Biochemist: The target is a DNA repair REX1-B-like protein from Pyroglyphidae: MIQKVFQLQEEREHSLKIFEEGYKIYMTNQSNCNLTKFRQLVTDVTKDFKRISTGMIDVAKYFRHNERDDLAKLIMSLQEEEENRLQLSAKLQMAKKEATDNRDAVPNLWNKVAHLKELYNNSIQMVNECVENLRTETDKISY

The starting minibinder is: MNPLVQLVLPEARKVYVKKAKKKGVSAKKAKKDFDKGVKKIREKGPDLSDEEFLEAVEELVNQ

This is the structural model for those sequences.
């Protein structure tokens, strides 16, 4: 069961990287009118995140019903930090778009981007800490 | 709702406004019309999935 959490987390990291790369390509090629492709990218990633989140919740339920509420709580903490990361990803991308769409973006718009990038990087660290806490508890089981 | 779904709205709005300007509608009115259309989509189907919402937005743009 715990290996499924790590596999789902790897799939989530992969899907987020695919989104970030695809969004970057969309932003550099806007003249080609790729709204449909961008919508499909968002749709595909949304489906992946829903499947992954459902799988994580199911594993947390399994641990809760098997007297491992400690592991269930760690999984749910991971889910909370991933939601925070996803919110910050959206905010960061919107801020980048705003700065780009105002042509020669004024410094204040790019300062907002820099701040959101710092918050986003901090959210990645929080997610990594949650994963590390799960790995640590898993290693204790091998005693 | 997946927060990334909202990234589509500014891009859809831009396309909607461009099409409306070709029809002689001002950018200001076109922006208001798009925002009203999105509000109607959200009110019409409170149980819309993210995919259904995005499809409805694209239909609005392609009117």
């Amino acid at each position: 069961m715990i290996q499924k959490v790590f596999q789902l987390q790897e799939e989530r990291e992969h899907s987020l990287k695919i989104f970030e790369e695809g969004y970057k390509i969309y932003m550099t090629n806007q003249s080609n009118c790729n709204l449909t492709k961008f919508r499909q990218l968002v749709t595909d990633v949304t489906k992946d995140f829903k499947r992954i989140s459902t799988g994580m919740i199911d594993v947390a339920k399994y641990f809760r019903h098997n007297e491992r509420d400690d592991l269930a709580k760690l999984i749910m903490s991971l889910q909370e930090e991933e939601e925070n990361r996803l919110q910050l990803s959206a905010k960061l991308q919107m801020a980048k778009k705003e700065a780009t769409d105002n042509r020669d973006a004024v410094p204040n718009l790019w300062n907002k981007v820099a701040h959101l990038k710092e918050l986003y990087n901090n959210s990645i660290q929080m997610v990594n800490e949650c994963v590390e806490n799960l790995r640590t508890e898993t290693d204790k089981i091998s005693y | 709702m997946n927060p990334l779904v909202q990234l589509v709205l500014p891009e859809a709005r831009k396309v909607y406004v461009k099409k409306a300007k070709k029809k002689g509608v001002s950018a200001k009115k076109a922006k208001k019309d798009f925002d009203k259309g999105v509000k109607k989509i959200r009110e019409k189907g409170p149980d819309l999935s993210d995919e259904e919402f995005l499809e409805a937005v694209e239909e609005l743009v392609n009117q």

Structural biologist: All structures and binding outcomes here are computed, and none has been measured.

Biochemist: What happens in the first trial, with valine in place of the binder's Ala12?

Structural biologist: It ranks lower than the starting design, our reference. Alanine rests against target Leu35, whereas valine hardly reaches it despite being larger. Its branched side chain may fit poorly here.

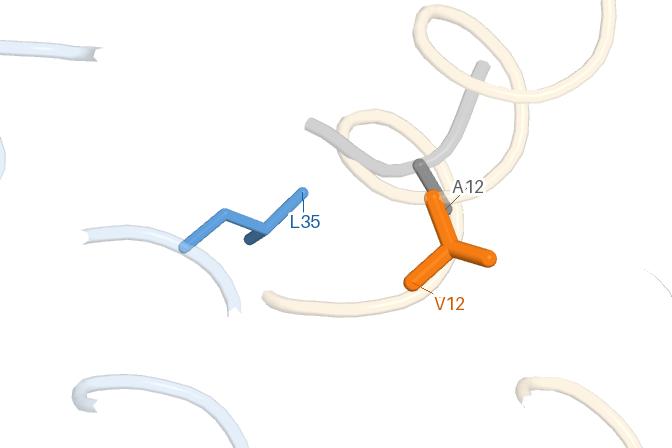
Valine in place of Ala12 near target Leu35, with the old side chain gray, the new one orange and target residues blue. The close-ups each come from a single predicted structure, whose polar contacts are dashed; the description keeps to bonds found in a majority of the models.

Biochemist: And tryptophan in place of Glu58?

Structural biologist: The modelled interaction gets weaker. Glutamate, on the binder's third helix, makes a hydrogen bond to target Thr36 and a salt bridge to Arg39. Tryptophan lies against Leu35 and Arg39, which apparently cannot compensate for losing both polar links.

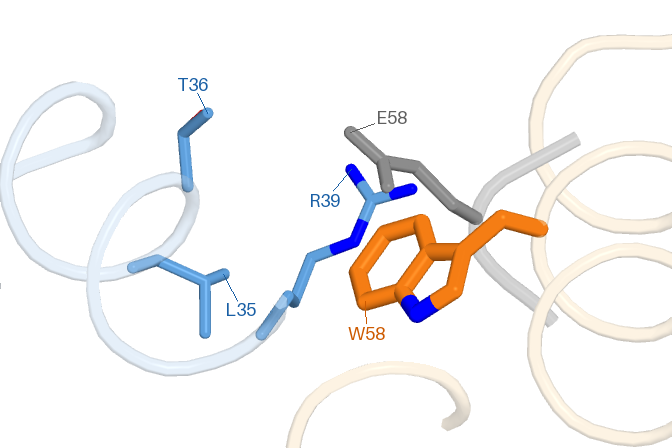
Tryptophan in place of Glu58, with target Leu35, Thr36 and Arg39.

Biochemist: What about tyrosine in place of Asn2, in the binder's opening loop?

Structural biologist: The ranking is about level, so the reference stays. Tyrosine gives up asparagine's hydrogen bond to target Thr46 but extends the packing to Phe49, Lys50 and Leu86. Gain and loss may cancel.

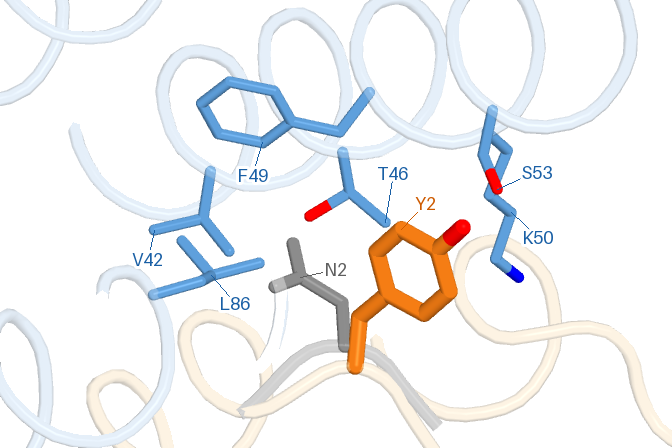
Tyrosine in place of Asn2, with target Thr46, Phe49, Lys50 and Leu86.

Biochemist: In the binder's first helix, how does methionine in place of Leu4 fare?

Structural biologist: It is inferior by the score. Both side chains touch target Phe19, Leu86 and Ala90, so the contacts don't explain the drop.

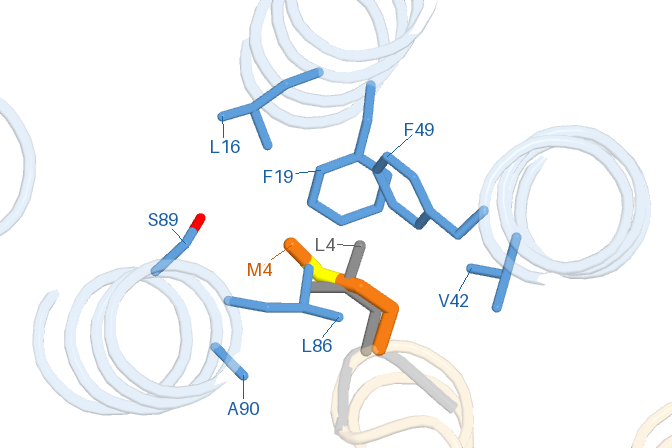
Methionine in place of Leu4, with target Phe19, Leu86 and Ala90.

Biochemist: Glutamine in place of Leu54?

Structural biologist: That is expected to reduce affinity. Leucine sits against target Arg39 and Val42, while glutamine only grazes them and Thr43. A polar amide probably suits this patch less than a hydrocarbon does.

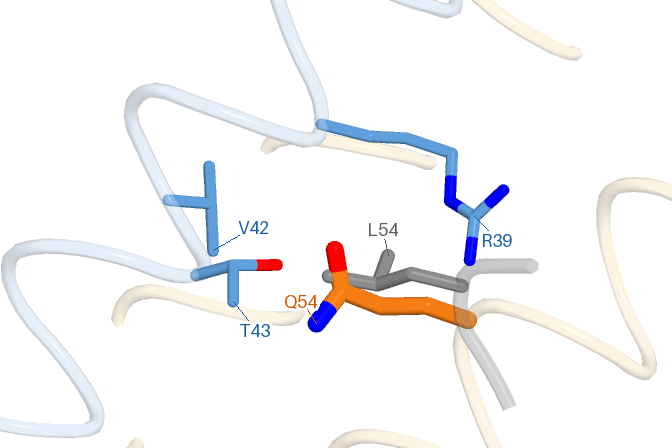
Glutamine in place of Leu54, with target Arg39, Val42 and Thr43.

Biochemist: And leucine in place of Lys14?

Structural biologist: The ranking hardly moves, and we keep the reference. Lysine forms a hydrogen bond with target Gln30 but lies near the like charge of Lys97. Leucine, which just brushes Lys97, removes both the bond and the repulsion, perhaps an even trade.

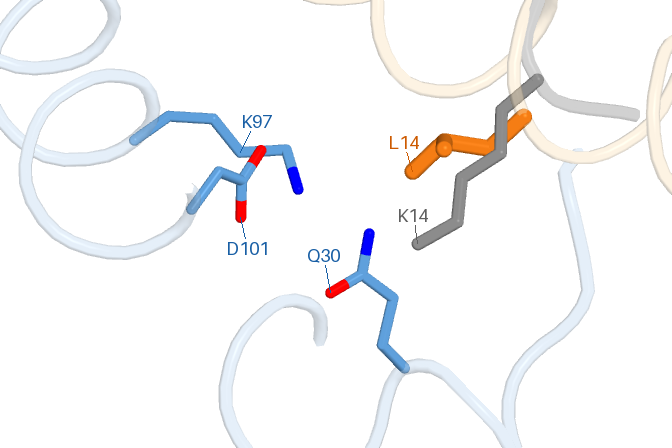
Leucine in place of Lys14, with target Gln30 and Lys97.

Biochemist: What does tyrosine in place of Leu4 do?

Structural biologist: It ties with the reference and is not kept. The ring retains leucine's partners, adds target Val45 and Phe49, and makes a hydrogen bond to Ser89. Binder Asn2 and Lys14 lose their hydrogen bonds, possibly offsetting that.

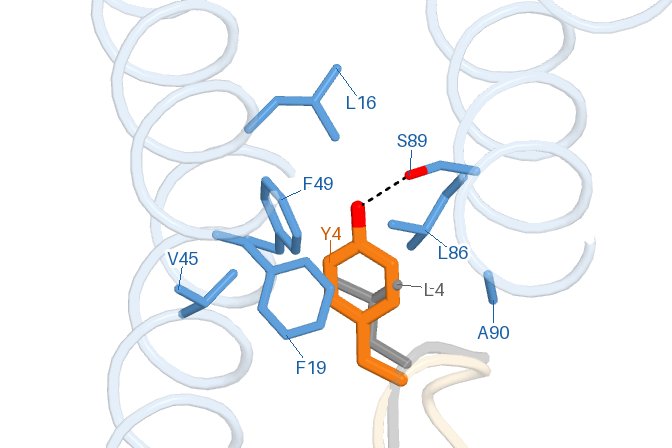
Tyrosine in place of Leu4, with target Phe19, Val45, Phe49 and Ser89.

Biochemist: Next, methionine in place of Leu7?

Structural biologist: This ranks higher and becomes the reference. Like leucine, methionine contacts target Phe19, Ala90, Gln93 and Met94, but it reaches Tyr23 instead of Phe38. Its longer, flexible chain may settle better into this largely hydrophobic site. Binder Leu4 also picks up target Phe49.

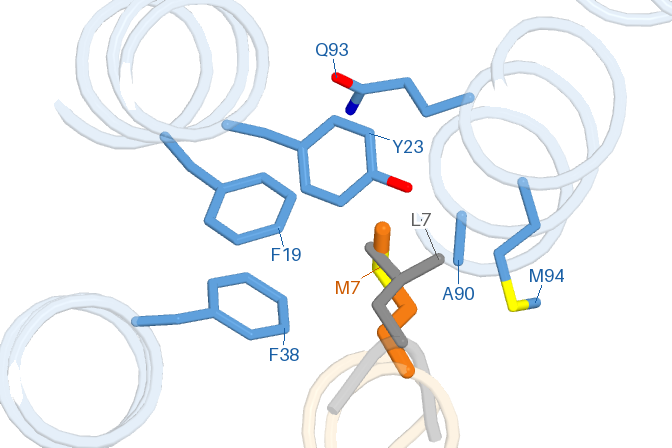
Methionine in place of Leu7, with target Phe19, Tyr23, Phe38 and Met94.

Biochemist: What about isoleucine in place of Val8, tyrosine in place of Asp50 and histidine in place of Glu58, together?

Structural biologist: The combination is inferior by the score. Isoleucine adds target Arg39 to valine's partners, Phe38 and Val42. Tyrosine gains Thr43 but loses aspartate's salt bridge to Lys50, and histidine loses the polar links to Thr36 and Arg39. The missing charge pairs may matter, but no single mutation can be blamed.

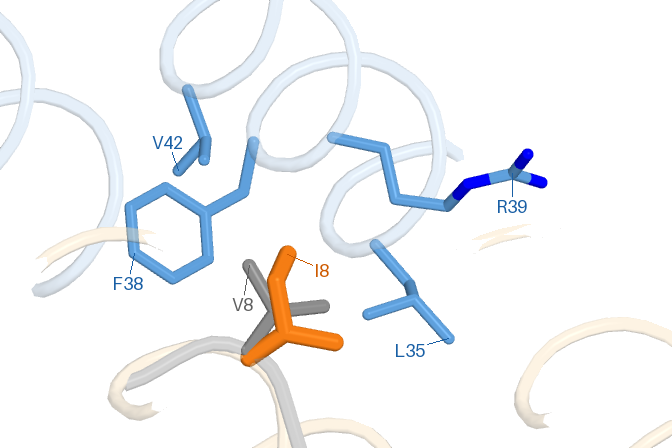
Isoleucine in place of Val8, with target Phe38, Arg39 and Val42.

Biochemist: And tyrosine in place of Glu58, alone?

Structural biologist: Predicted affinity falls. Tyrosine keeps a hydrogen bond to target Thr36 and still touches Arg39, but cannot form the salt bridge. Although binder Glu55 now pairs with that arginine, the charge seems more useful at position 58.

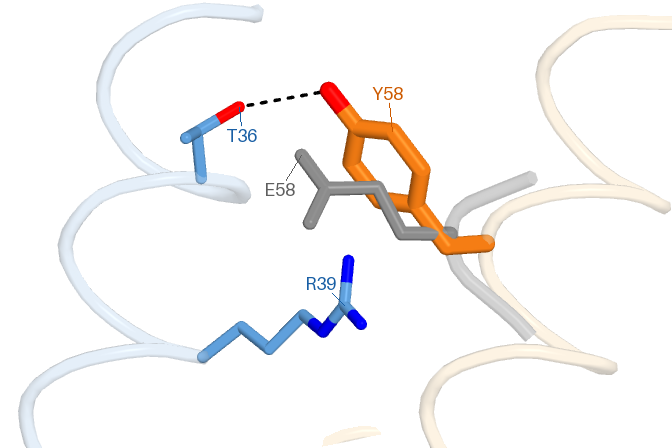
Tyrosine in place of Glu58, with target Thr36 and Arg39.

Biochemist: With Met7 present, how does methionine in place of Leu4 do?

Structural biologist: It again ranks lower. The side chain keeps target Phe19, Val45 and Phe49 but exchanges Leu86 for Val42 and Thr46. Holding a more flexible chain still may carry a cost, though the contacts give no clear cause.

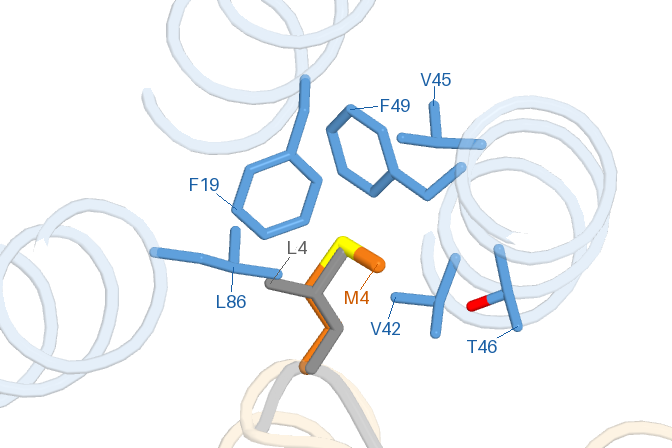
Methionine in place of Leu4, with target Phe19, Val42, Thr46 and Leu86.

Biochemist: Valine in place of Pro10?

Structural biologist: The modelled interaction gets stronger, so this is the new reference. Proline has no consistent target contact, whereas valine lies against target Met94. That hydrophobic contact may help, as may restoring a backbone amide hydrogen within the first helix.

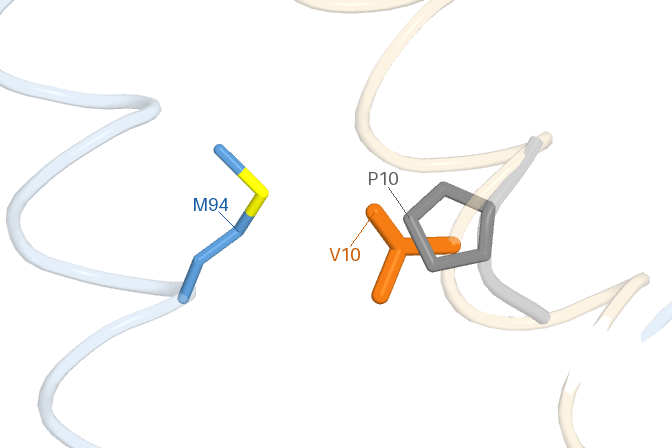
Valine in place of Pro10, with target Met94.

Biochemist: What about isoleucine in place of Pro3, phenylalanine in place of Glu11 and isoleucine in place of Glu55?

Structural biologist: The trio is superior by the score and becomes the reference. Position 3 moves from target Leu86 and Gln87 to Gln87, Ala90 and Lys91. Position 11 surrenders a hydrogen bond to Tyr26 and a salt bridge to Lys97, and its ring nestles among Tyr26, Met27, Gln30, Asn34, Leu35 and Phe38. Position 55 now leans on Arg39, which it only skimmed before. Broader nonpolar packing plausibly helps, but this trial cannot divide the credit.

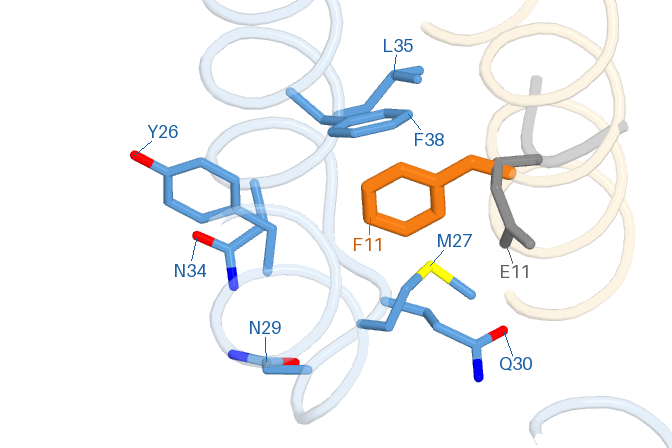
Phenylalanine in place of Glu11, with target Tyr26, Met27, Leu35 and Phe38.

Biochemist: And leucine in place of Glu51?

Structural biologist: It makes little difference to the ranking, and the reference stands. Glutamate scarcely meets target Thr43, and leucine only brushes Thr43 and Arg39, so the position looks peripheral.

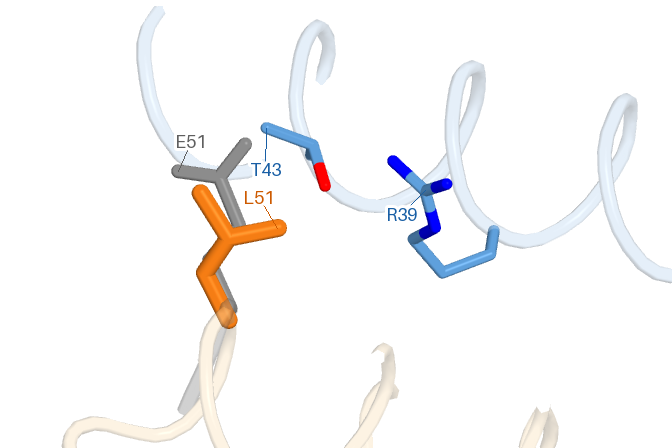
Leucine in place of Glu51, with target Arg39 and Thr43.

Biochemist: Aspartate in place of Val8?

Structural biologist: This mutation is expected to reduce affinity. Aspartate keeps target Phe38 and Arg39 but loses Val42, and forms no salt bridge with the arginine. Shielding an unpaired charge from water is probably costly.

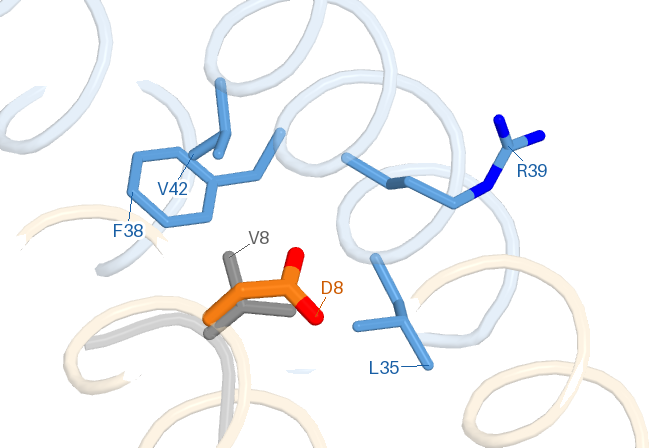
Aspartate in place of Val8, with target Phe38, Arg39 and Val42.

Biochemist: How about tyrosine in place of Leu4, lysine in place of Glu51 and aspartate in place of Glu58?

Structural biologist: Together they rank lower. Tyrosine touches target Phe19 and Phe49 just as leucine does, and lysine meets Thr43 more fully. Aspartate preserves the polar links to Thr36 and Arg39 but loses Leu35. These small shifts don't identify a cause.

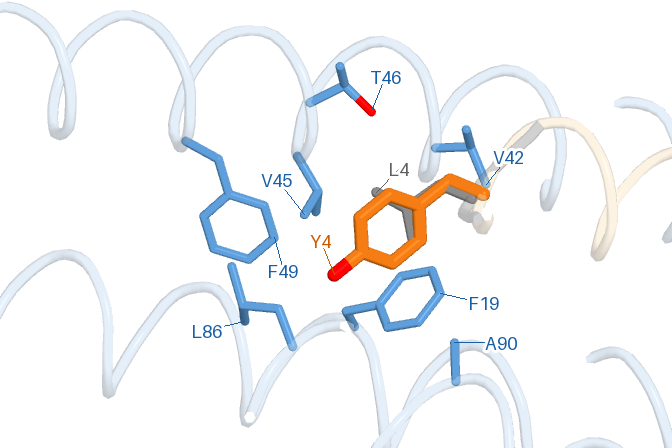
Tyrosine in place of Leu4, with target Phe19 and Phe49.

Biochemist: And glycine in place of Phe11?

Structural biologist: The modelled interaction weakens. All the ring's packing disappears, leaving a backbone hydrogen bond to target Tyr26, and binder Val15 loses target Ser31 and Asn32. This suggests the ring is an anchor, although glycine may also loosen the helix.

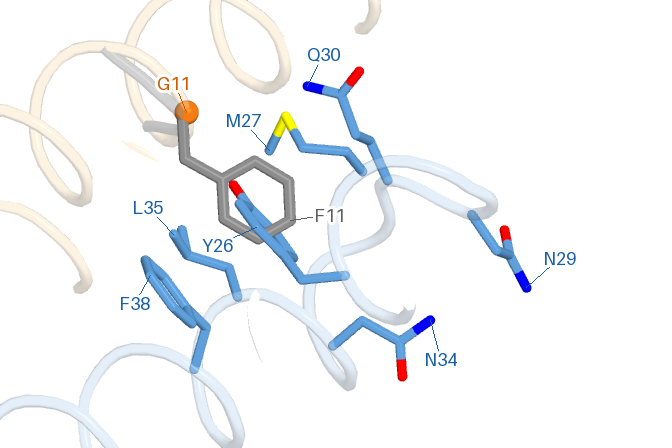
Glycine in place of Phe11, with target Tyr26, Met27, Leu35 and Phe38.

Biochemist: Which design is best overall?

Structural biologist: The one carrying Ile3, Met7, Val10, Phe11 and Ile55. It ranks far higher than the start, and its interface is predicted with confidence.

Its sequence is: MNILVQMVLVFARKVYVKKAKKKGVSAKKAKKDFDKGVKKIREKGPDLSDEEFLIAVEELVNQ

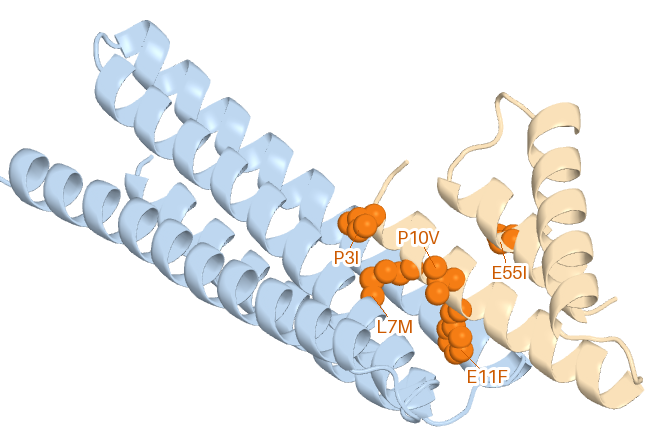
The final complex, with the target pale blue, the binder pale orange and side chains that differ from the start as orange spheres.

Biochemist: So what does this target want from a binder?

Structural biologist: The predictions favor a nonpolar face on the binder's first helix: Leu4 against target Phe19 and Phe49, Met7 by Phe19 and Tyr23, Val8 on Phe38 and Val42, Val10 on Met94, and Phe11 among Tyr26, Leu35 and Phe38. On the third helix, they favor Leu54 against target Arg39, and Glu58 pairing with that arginine and Thr36. Binder Ile3 and Ile55 fit the nonpolar pattern, though their support comes only from a combination.

The substitutions tried singly at binder positions 2, 14 and 51 change little. The predictions argue against methionine at 4, aspartate at 8, glycine at 11, valine at 12, glutamine at 54 and aromatic rings at 58.